# Mutations in a minibinder directed at a Thermodesulfobacteriota ferredoxin

The surface covered by the binder on this Thermodesulfobacteriota ferredoxin was made of loops, helices and strands, and combined aromatic and aliphatic side chains with exposed backbone. The 64-residue minibinder lay against it mainly through its second and third helices. All structures were predicted, and the binding outcomes were computed from their interfaces rather than measured.

Target sequence: MTKQIEINPERCTACRICEFTCSTHNFGEINPSKSRIKVRIISRDFFFYPVLCQQCGKAPCVEVCPKDALYRNETTGAIELCEDDCIGCRLCVKACPFGAMGFSKETRLADKCDLCGGDPECVKHCFYGALEFKEIDKVSEKISMEYIEKIKDAMEEVEI

Starting binder sequence: QSPKEVLKELAEEFKEANSAEELINAYKKAMEKLEKLGLSKEEIFILRKENFSKIEERMKKFYQ

The predicted pose of the binder on its target:
Amino acid sequence: MTKQIEINPERCTACRICEFTCSTHNFGEINPSKSRIKVRIISRDFFFYPVLCQQCGKAPCVEVCPKDALYRNETTGAIELCEDDCIGCRLCVKACPFGAMGFSKETRLADKCDLCGGDPECVKHCFYGALEFKEIDKVSEKISMEYIEKIKDAMEEVEI
Amino acid sequence: QSPKEVLKELAEEFKEANSAEELINAYKKAMEKLEKLGLSKEEIFILRKENFSKIEERMKKFYQ
Repeated sequence: MTKQIEINPERCTACRICEFTCSTHNFGEINPSKSRIKVRIISRDFFFYPVLCQQCGKAPCVEVCPKDALYRNETTGAIELCEDDCIGCRLCVKACPFGAMGFSKETRLADKCDLCGGDPECVKHCFYGALEFKEIDKVSEKISMEYIEKIKDAMEEVEI
Repeated sequence: QSPKEVLKELAEEFKEANSAEELINAYKKAMEKLEKLGLSKEEIFILRKENFSKIEERMKKFYQ
């Protein structure tokens, strides 16, 4: 595990190009609802935060999976889903502290970012620098949690 | 080049696009141009929101 995506929300303009390229690469269509990265927008504050899986070192999603369907790809460092083992229980969705674990209504299975095999499309297309692919220290993870809490508070108060 | 001219150029490029990749690249280029014009993130967001329904409508041909 050598690289992770760092989020710099102060640089995000909510252009949603990351959602377009993520869904195109992973699902063959421009479709933000299928994107594994989701830009959360608090319009009144001009606060924009691209929520995506942090590929946690001690991953709550892996810990709660009753079928051991989530495993780490040691080459890329990404946590990946074995679809054949997933039973669609959604425990991993509830366990994710970032709200980044998804669920597909079409497959009825969990769905999450796998770093595009180590070459994340969302980073390559984010010319603002809101997304960067680099070795992440623990300080960056602490900052990310502060922004996630702001998003959770806003979601509880207003419609999205 | 003005922000309105950038968006008109984007609209024309959307008419010529034949793939999801071409639409994304055209949109990305337009957003890069707006940044280079010195617009703040707030100004870009407001401008995009005012025009987003037309942008999204044209992209919908590649949904499914």

Each candidate was made from, and compared with, the current lead, initially the starting binder. All mutations were in the binder.

## Leu23 to Phe

Leu23, in helix 2, rested against target Ile30. With Phe in its place, the binder was predicted to bind about as readily as before, and the mutation was not kept. The ring also met Ile30, apparently filling the same hydrophobic role.

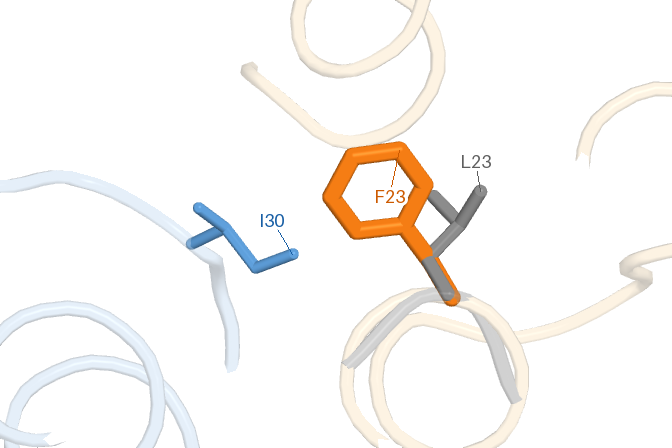
Leu23 to Phe beside target Ile30, with the old side chain gray, the new one orange and the target blue. Throughout, dashed lines are the polar contacts of just the one model drawn; some don't hold up in repeat predictions, and the text doesn't count them.

## Met31 to His

Met31, in helix 2, touched target Cys15 and Phe127. The binder bearing His was predicted to stick far worse than the current lead. His31 kept Cys15 but exchanged Phe127 for target Tyr128, and binder Tyr27 no longer lay against Cys15. A rigid, polar ring was probably a poor substitute for flexible, nonpolar methionine.

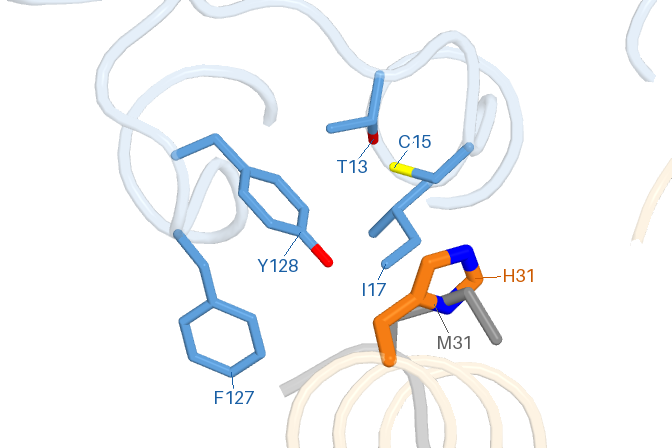
Met31 to His with target Cys15, Phe127 and Tyr128.

## Phe45 to Leu

Phe45, in helix 3, sat among target Ala14, Ile41, Ser43, Phe46 and Phe48. Mutation to Leu made the predicted hold far looser. No reliable binding arrangement emerged, although a smaller, nonaromatic side chain would plausibly underfill this largely hydrophobic site.

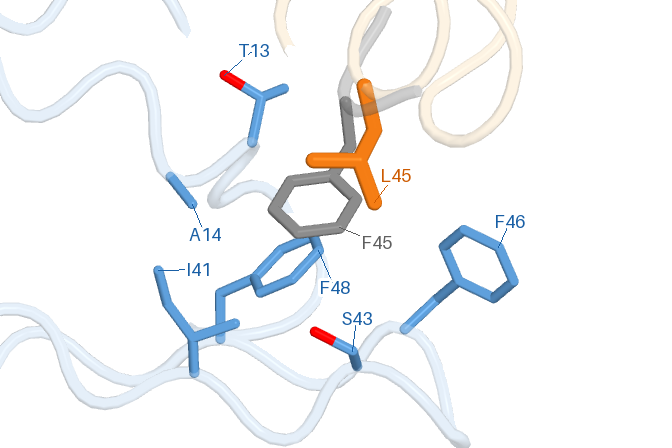
Phe45 to Leu among target Ala14, Ile41, Phe46 and Phe48.

## Glu42 to Arg

Glu42, in helix 3, lay against target Phe46. The predicted call for Arg was little effect on binding, and the current lead stood. Arg42 maintained that contact, suggesting that the sign of the charge mattered little.

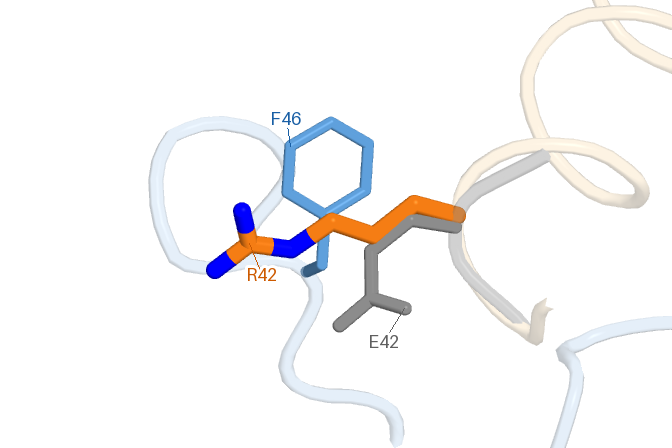
Glu42 to Arg beside target Phe46.

## Glu42 to Leu

The same glutamate beside target Phe46 was next replaced by Leu. Modelled binding dropped sharply. Leu42 still reached Phe46, but binder Ile46 lost that residue and binder Phe45 lost target Ser43. The branched, nonpolar side chain may have disturbed the seating of helix 3.

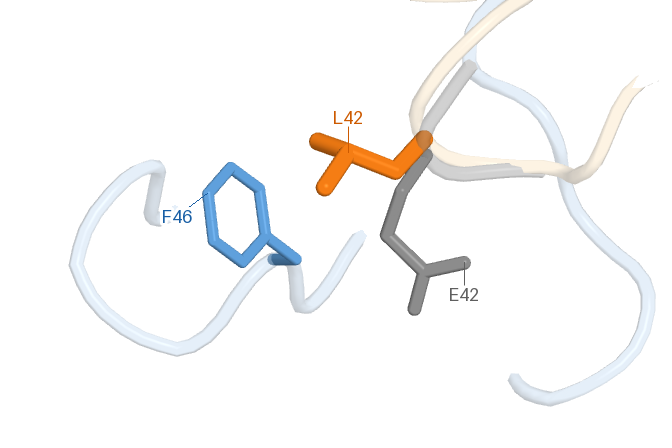
Glu42 to Leu beside target Phe46.

## Glu42 to Trp

Where Trp replaced Glu42, the neighbour of target Phe46, predicted affinity fell steeply. The binder could not be placed with confidence. Taken with Arg and Leu, this suggested a preference for a long, flexible side chain with a charged tip.

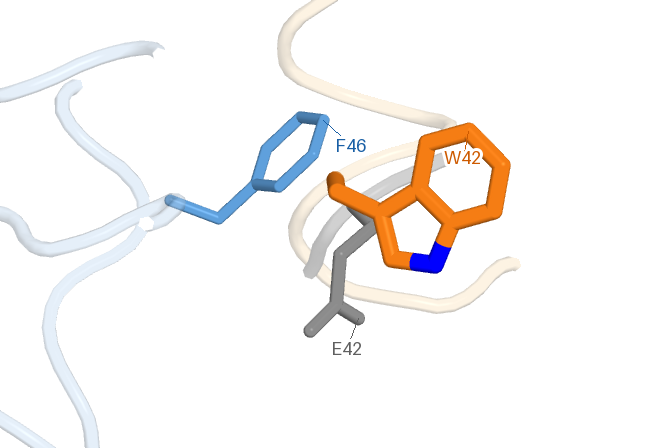
Glu42 to Trp with target Phe46.

## Met31 to Ile

Met31, which met target Cys15 and Phe127, was mutated to Ile. This candidate was predicted to bind far less readily. Ile31 retained only Cys15, and new hydrogen bonds elsewhere, including one from binder Glu35 to target Tyr128, did not compensate. The shorter, branched side chain probably lacked the reach for Phe127.

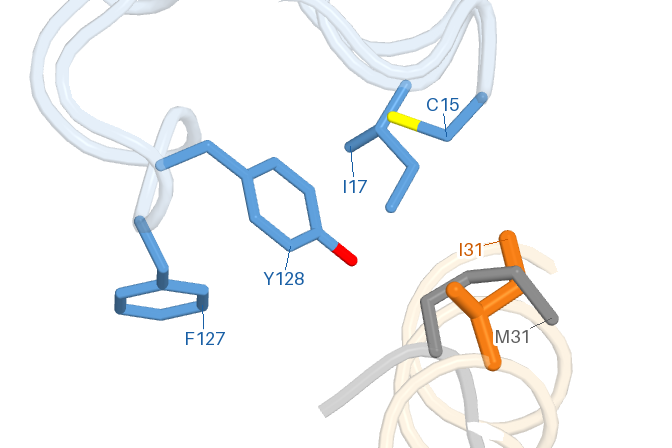
Met31 to Ile with target Cys15, Ile17 and Phe127.

## Phe45 to Asp

Asp replaced the Phe45 ring that nestled among target Ile41, Phe46 and Phe48. The resulting binder was expected to stick far worse than the current lead. Its position on the target was uncertain, but burying a short, charged side chain among these nonpolar groups would likely be costly.

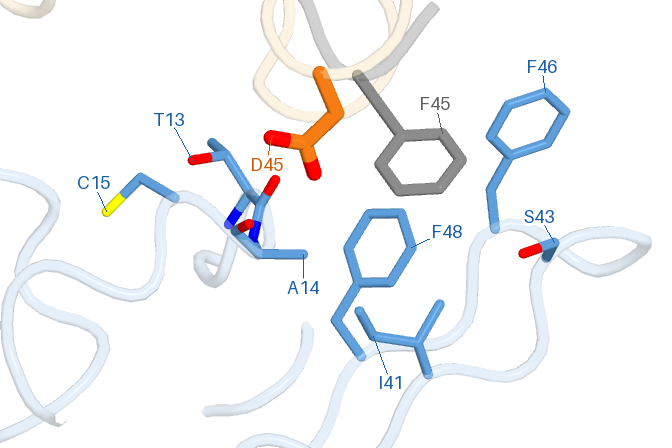
Phe45 to Asp, laid onto the earlier design's pose, with target Ile41, Phe46 and Phe48.

## Ala20 to Leu

Ala20, in helix 2, touched target Ile30. With Leu there, the computed hold was much looser. Leu20 kept Ile30 and reached target Thr24, but binder Leu23 and Ile24 both lost Ile30, and Ile24 traded target Phe20 for Ile17 and His125. The extra bulk appeared to displace its neighbours.

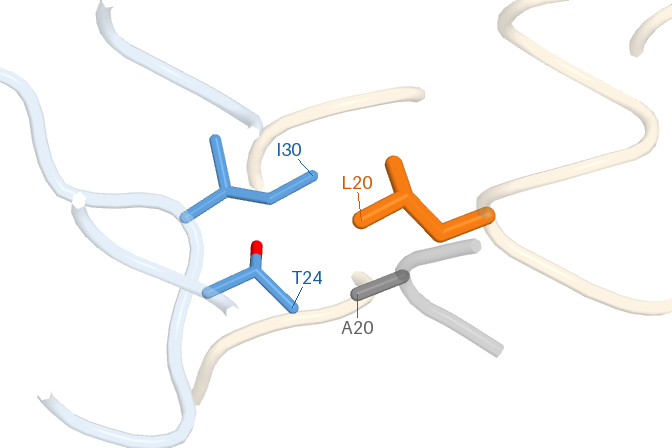
Ala20 to Leu with target Thr24 and Ile30.

## Lys28 to Trp

Lys28, in helix 2, ran alongside target Ile17, His125 and Phe127. The prediction for Trp was greatly reduced binding. No dependable complex was obtained, so crowding by the large indole remained only a possible explanation.

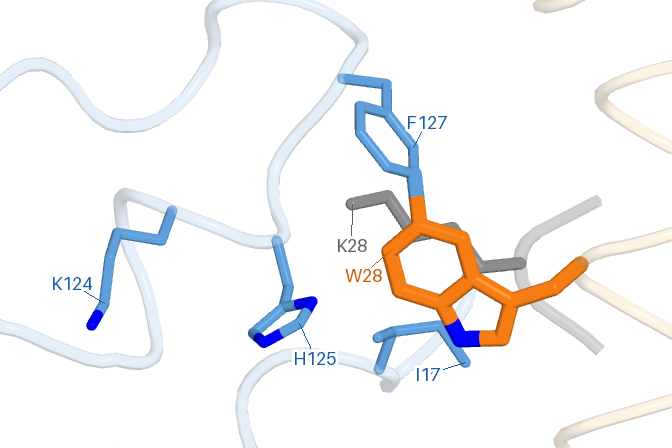
Lys28 to Trp with target Ile17, His125 and Phe127.

## Met31 to Phe

Phe was tried in place of Met31, next to target Cys15 and Phe127. Binding dropped in the model, though less than with His or Ile. Phe31 preserved both contacts, perhaps explaining the milder loss, and its backbone hydrogen-bonded to target Tyr128. However, binder Arg48 lost its hydrogen bond to the target Thr13 backbone and its contact with Cys15, and approached the like-charged target Arg16.

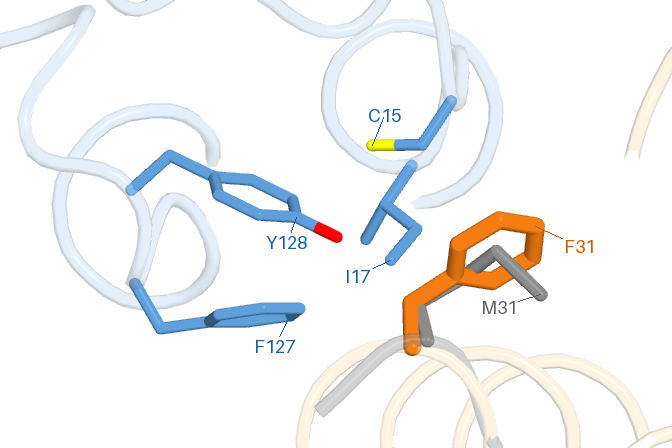
Met31 to Phe with target Cys15, Phe127 and Tyr128.

## Tyr63 to Gln

Tyr63, in the C-terminal loop, lay over target Ile30, Asn31 and Pro32. Where Gln replaced it, predicted affinity climbed, and this candidate became the current lead. Gln63 exchanged those contacts for a hydrogen bond to the Ile30 backbone, while binder Lys49 gained a salt bridge with target Glu159. A flexible amide may have suited the exposed loop backbone better than a ring.

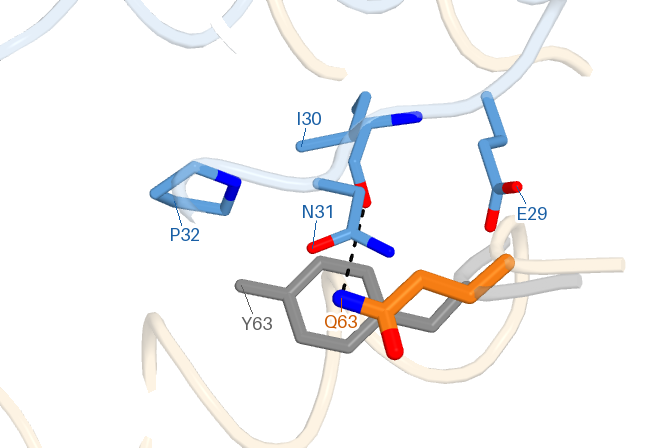
Tyr63 to Gln with target Glu29, Ile30, Asn31 and Pro32.

## Lys28 to Leu

In the Gln63 lead, Leu replaced Lys28, which contacted target Ile17, His125 and Phe127. The binder was now predicted to bind far less readily. Leu28 touched the same residues, so the contacts did not explain the loss.

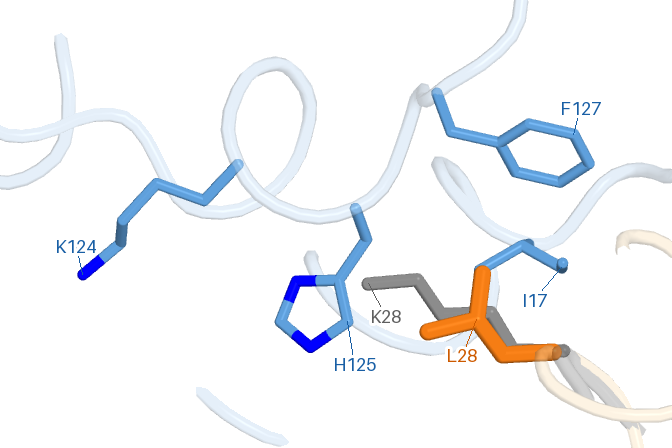
Lys28 to Leu with target Ile17, His125 and Phe127.

## Leu23 to Phe, with Gln63 present

Leu23, still against target Ile30, was again mutated to Phe. This binder was predicted to stick better than the current lead and replaced it. Phe23 retained Ile30, and binder Met59 gained target Pro32. Since the mutation had been neutral alongside Tyr63, Gln63 may have let the larger ring settle better against this target loop.

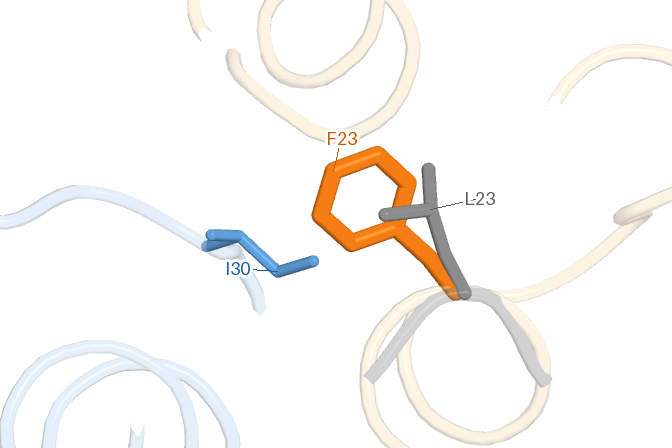
Leu23 to Phe beside target Ile30.

## Lys28 to Ala

In the lead carrying Phe23 and Gln63, Ala replaced Lys28 beside target Ile17, His125 and Phe127. The predicted hold was neither appreciably tighter nor looser, and Lys was retained. Ala28 only grazed Ile17 and Phe127, implying that the lysine's contacts contributed little net benefit.

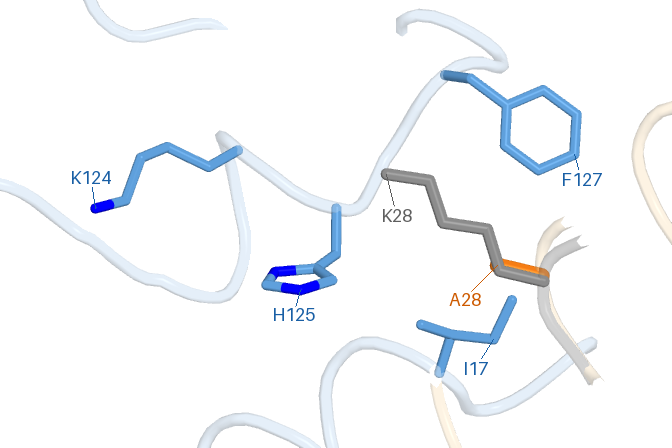
Lys28 to Ala with target Ile17, His125 and Phe127.

## Phe45 to Arg

Arg was examined in place of Phe45, whose site included target Ala14, Ile41, Ser43, Phe46 and Phe48. The predicted call was a large reduction in binding. Of these, Arg45 kept only the phenylalanines, and it formed a salt bridge with target Glu159. The ion pair apparently could not make up for the fit of the ring.

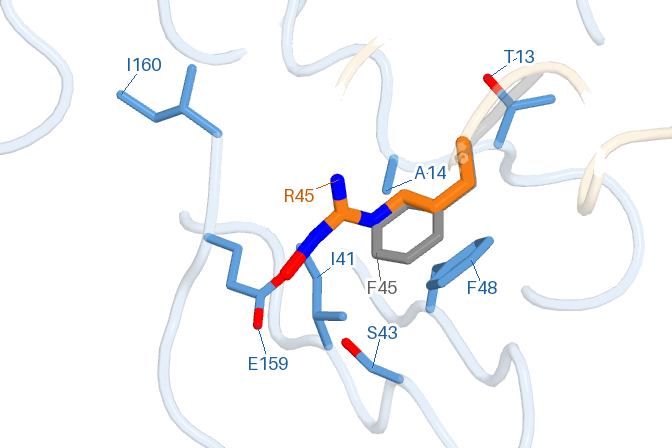
Phe45 to Arg with target Ile41, Phe48 and Glu159.

## Phe52 to Trp

Phe52, in helix 3, made only glancing contact with target Arg16. When Trp was tried, modelled binding rose, and the candidate became the current lead. Trp52 lay against both Arg16 and target Phe20, while binder Lys28 lost target His125. The larger ring probably spanned a gap, offering a broad face to the arginine and its aromatic neighbour.

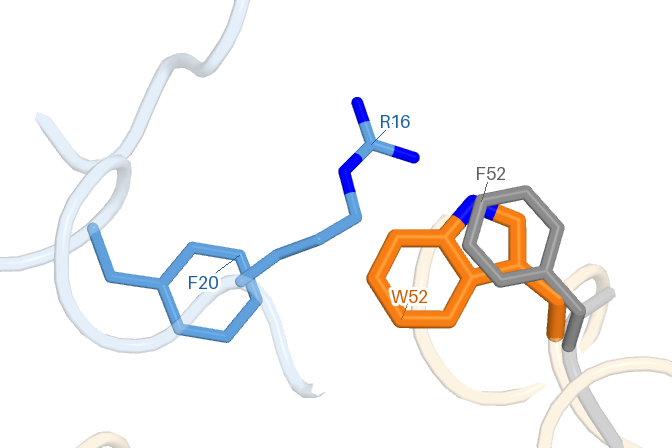
Phe52 to Trp with target Arg16 and Phe20.

## Lys28 to Leu, with Phe23, Trp52 and Gln63 present

Lys28 now touched only target Ile17 and Phe127. Where Leu replaced it in this background, predicted affinity was essentially preserved, and the current lead stood. Leu28 kept both contacts. The earlier penalty thus seemed to depend on context, possibly on proximity to target His125.

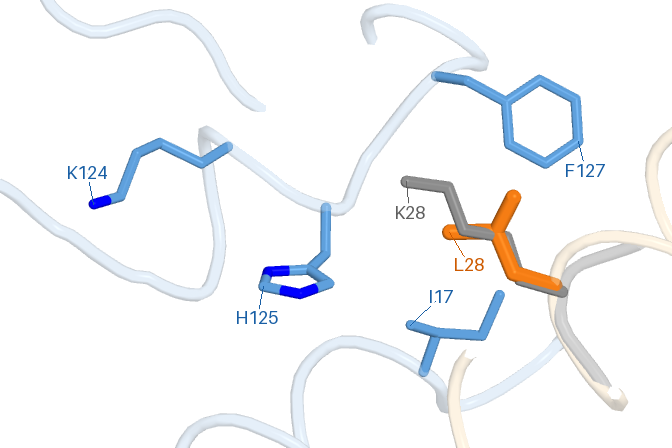
Lys28 to Leu with target Ile17, Lys124, His125 and Phe127.

## Leu23 to Phe, Phe52 to Trp and Tyr63 to Gln combined

The best design overall carried these three mutations. It was predicted to bind far better than the starting binder, with a confidently modelled interface.

Final binder sequence: QSPKEVLKELAEEFKEANSAEEFINAYKKAMEKLEKLGLSKEEIFILRKENWSKIEERMKKFQQ

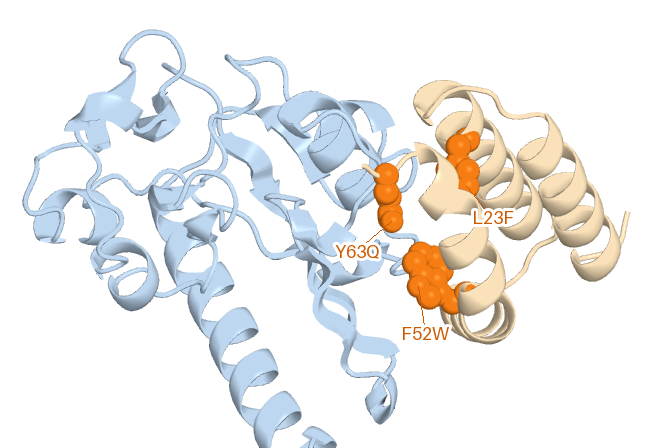
The final complex, with the target pale blue, the binder pale orange and the mutated side chains Phe23, Trp52 and Gln63 as orange spheres.

The predictions favored a binder anchored by Phe45 among target Ile41, Phe46 and Phe48, with a flexible, nonpolar Met31 reaching target Phe127 and a broad Trp52 against target Arg16 and Phe20. Around target Ile30, they favored a small Ala20, a hydrogen-bonding Gln63 and, once that glutamine was present, an aromatic Phe23. Binder Tyr27, Lys41 and Arg48 hydrogen-bonded to target backbone from Glu10 to Cys15, although these binder positions were never varied.

The predictions disfavored aliphatic or charged replacements at binder position 45, branching or rings at 31, and added bulk at 20. Position 42 accepted a long side chain of either charge, but not hydrophobic Leu or Trp. Position 28 tolerated Lys or Ala, took Leu only in the final background, and fared poorly with Trp. Added size was favored selectively, most clearly where an existing ring had fallen just short of the target.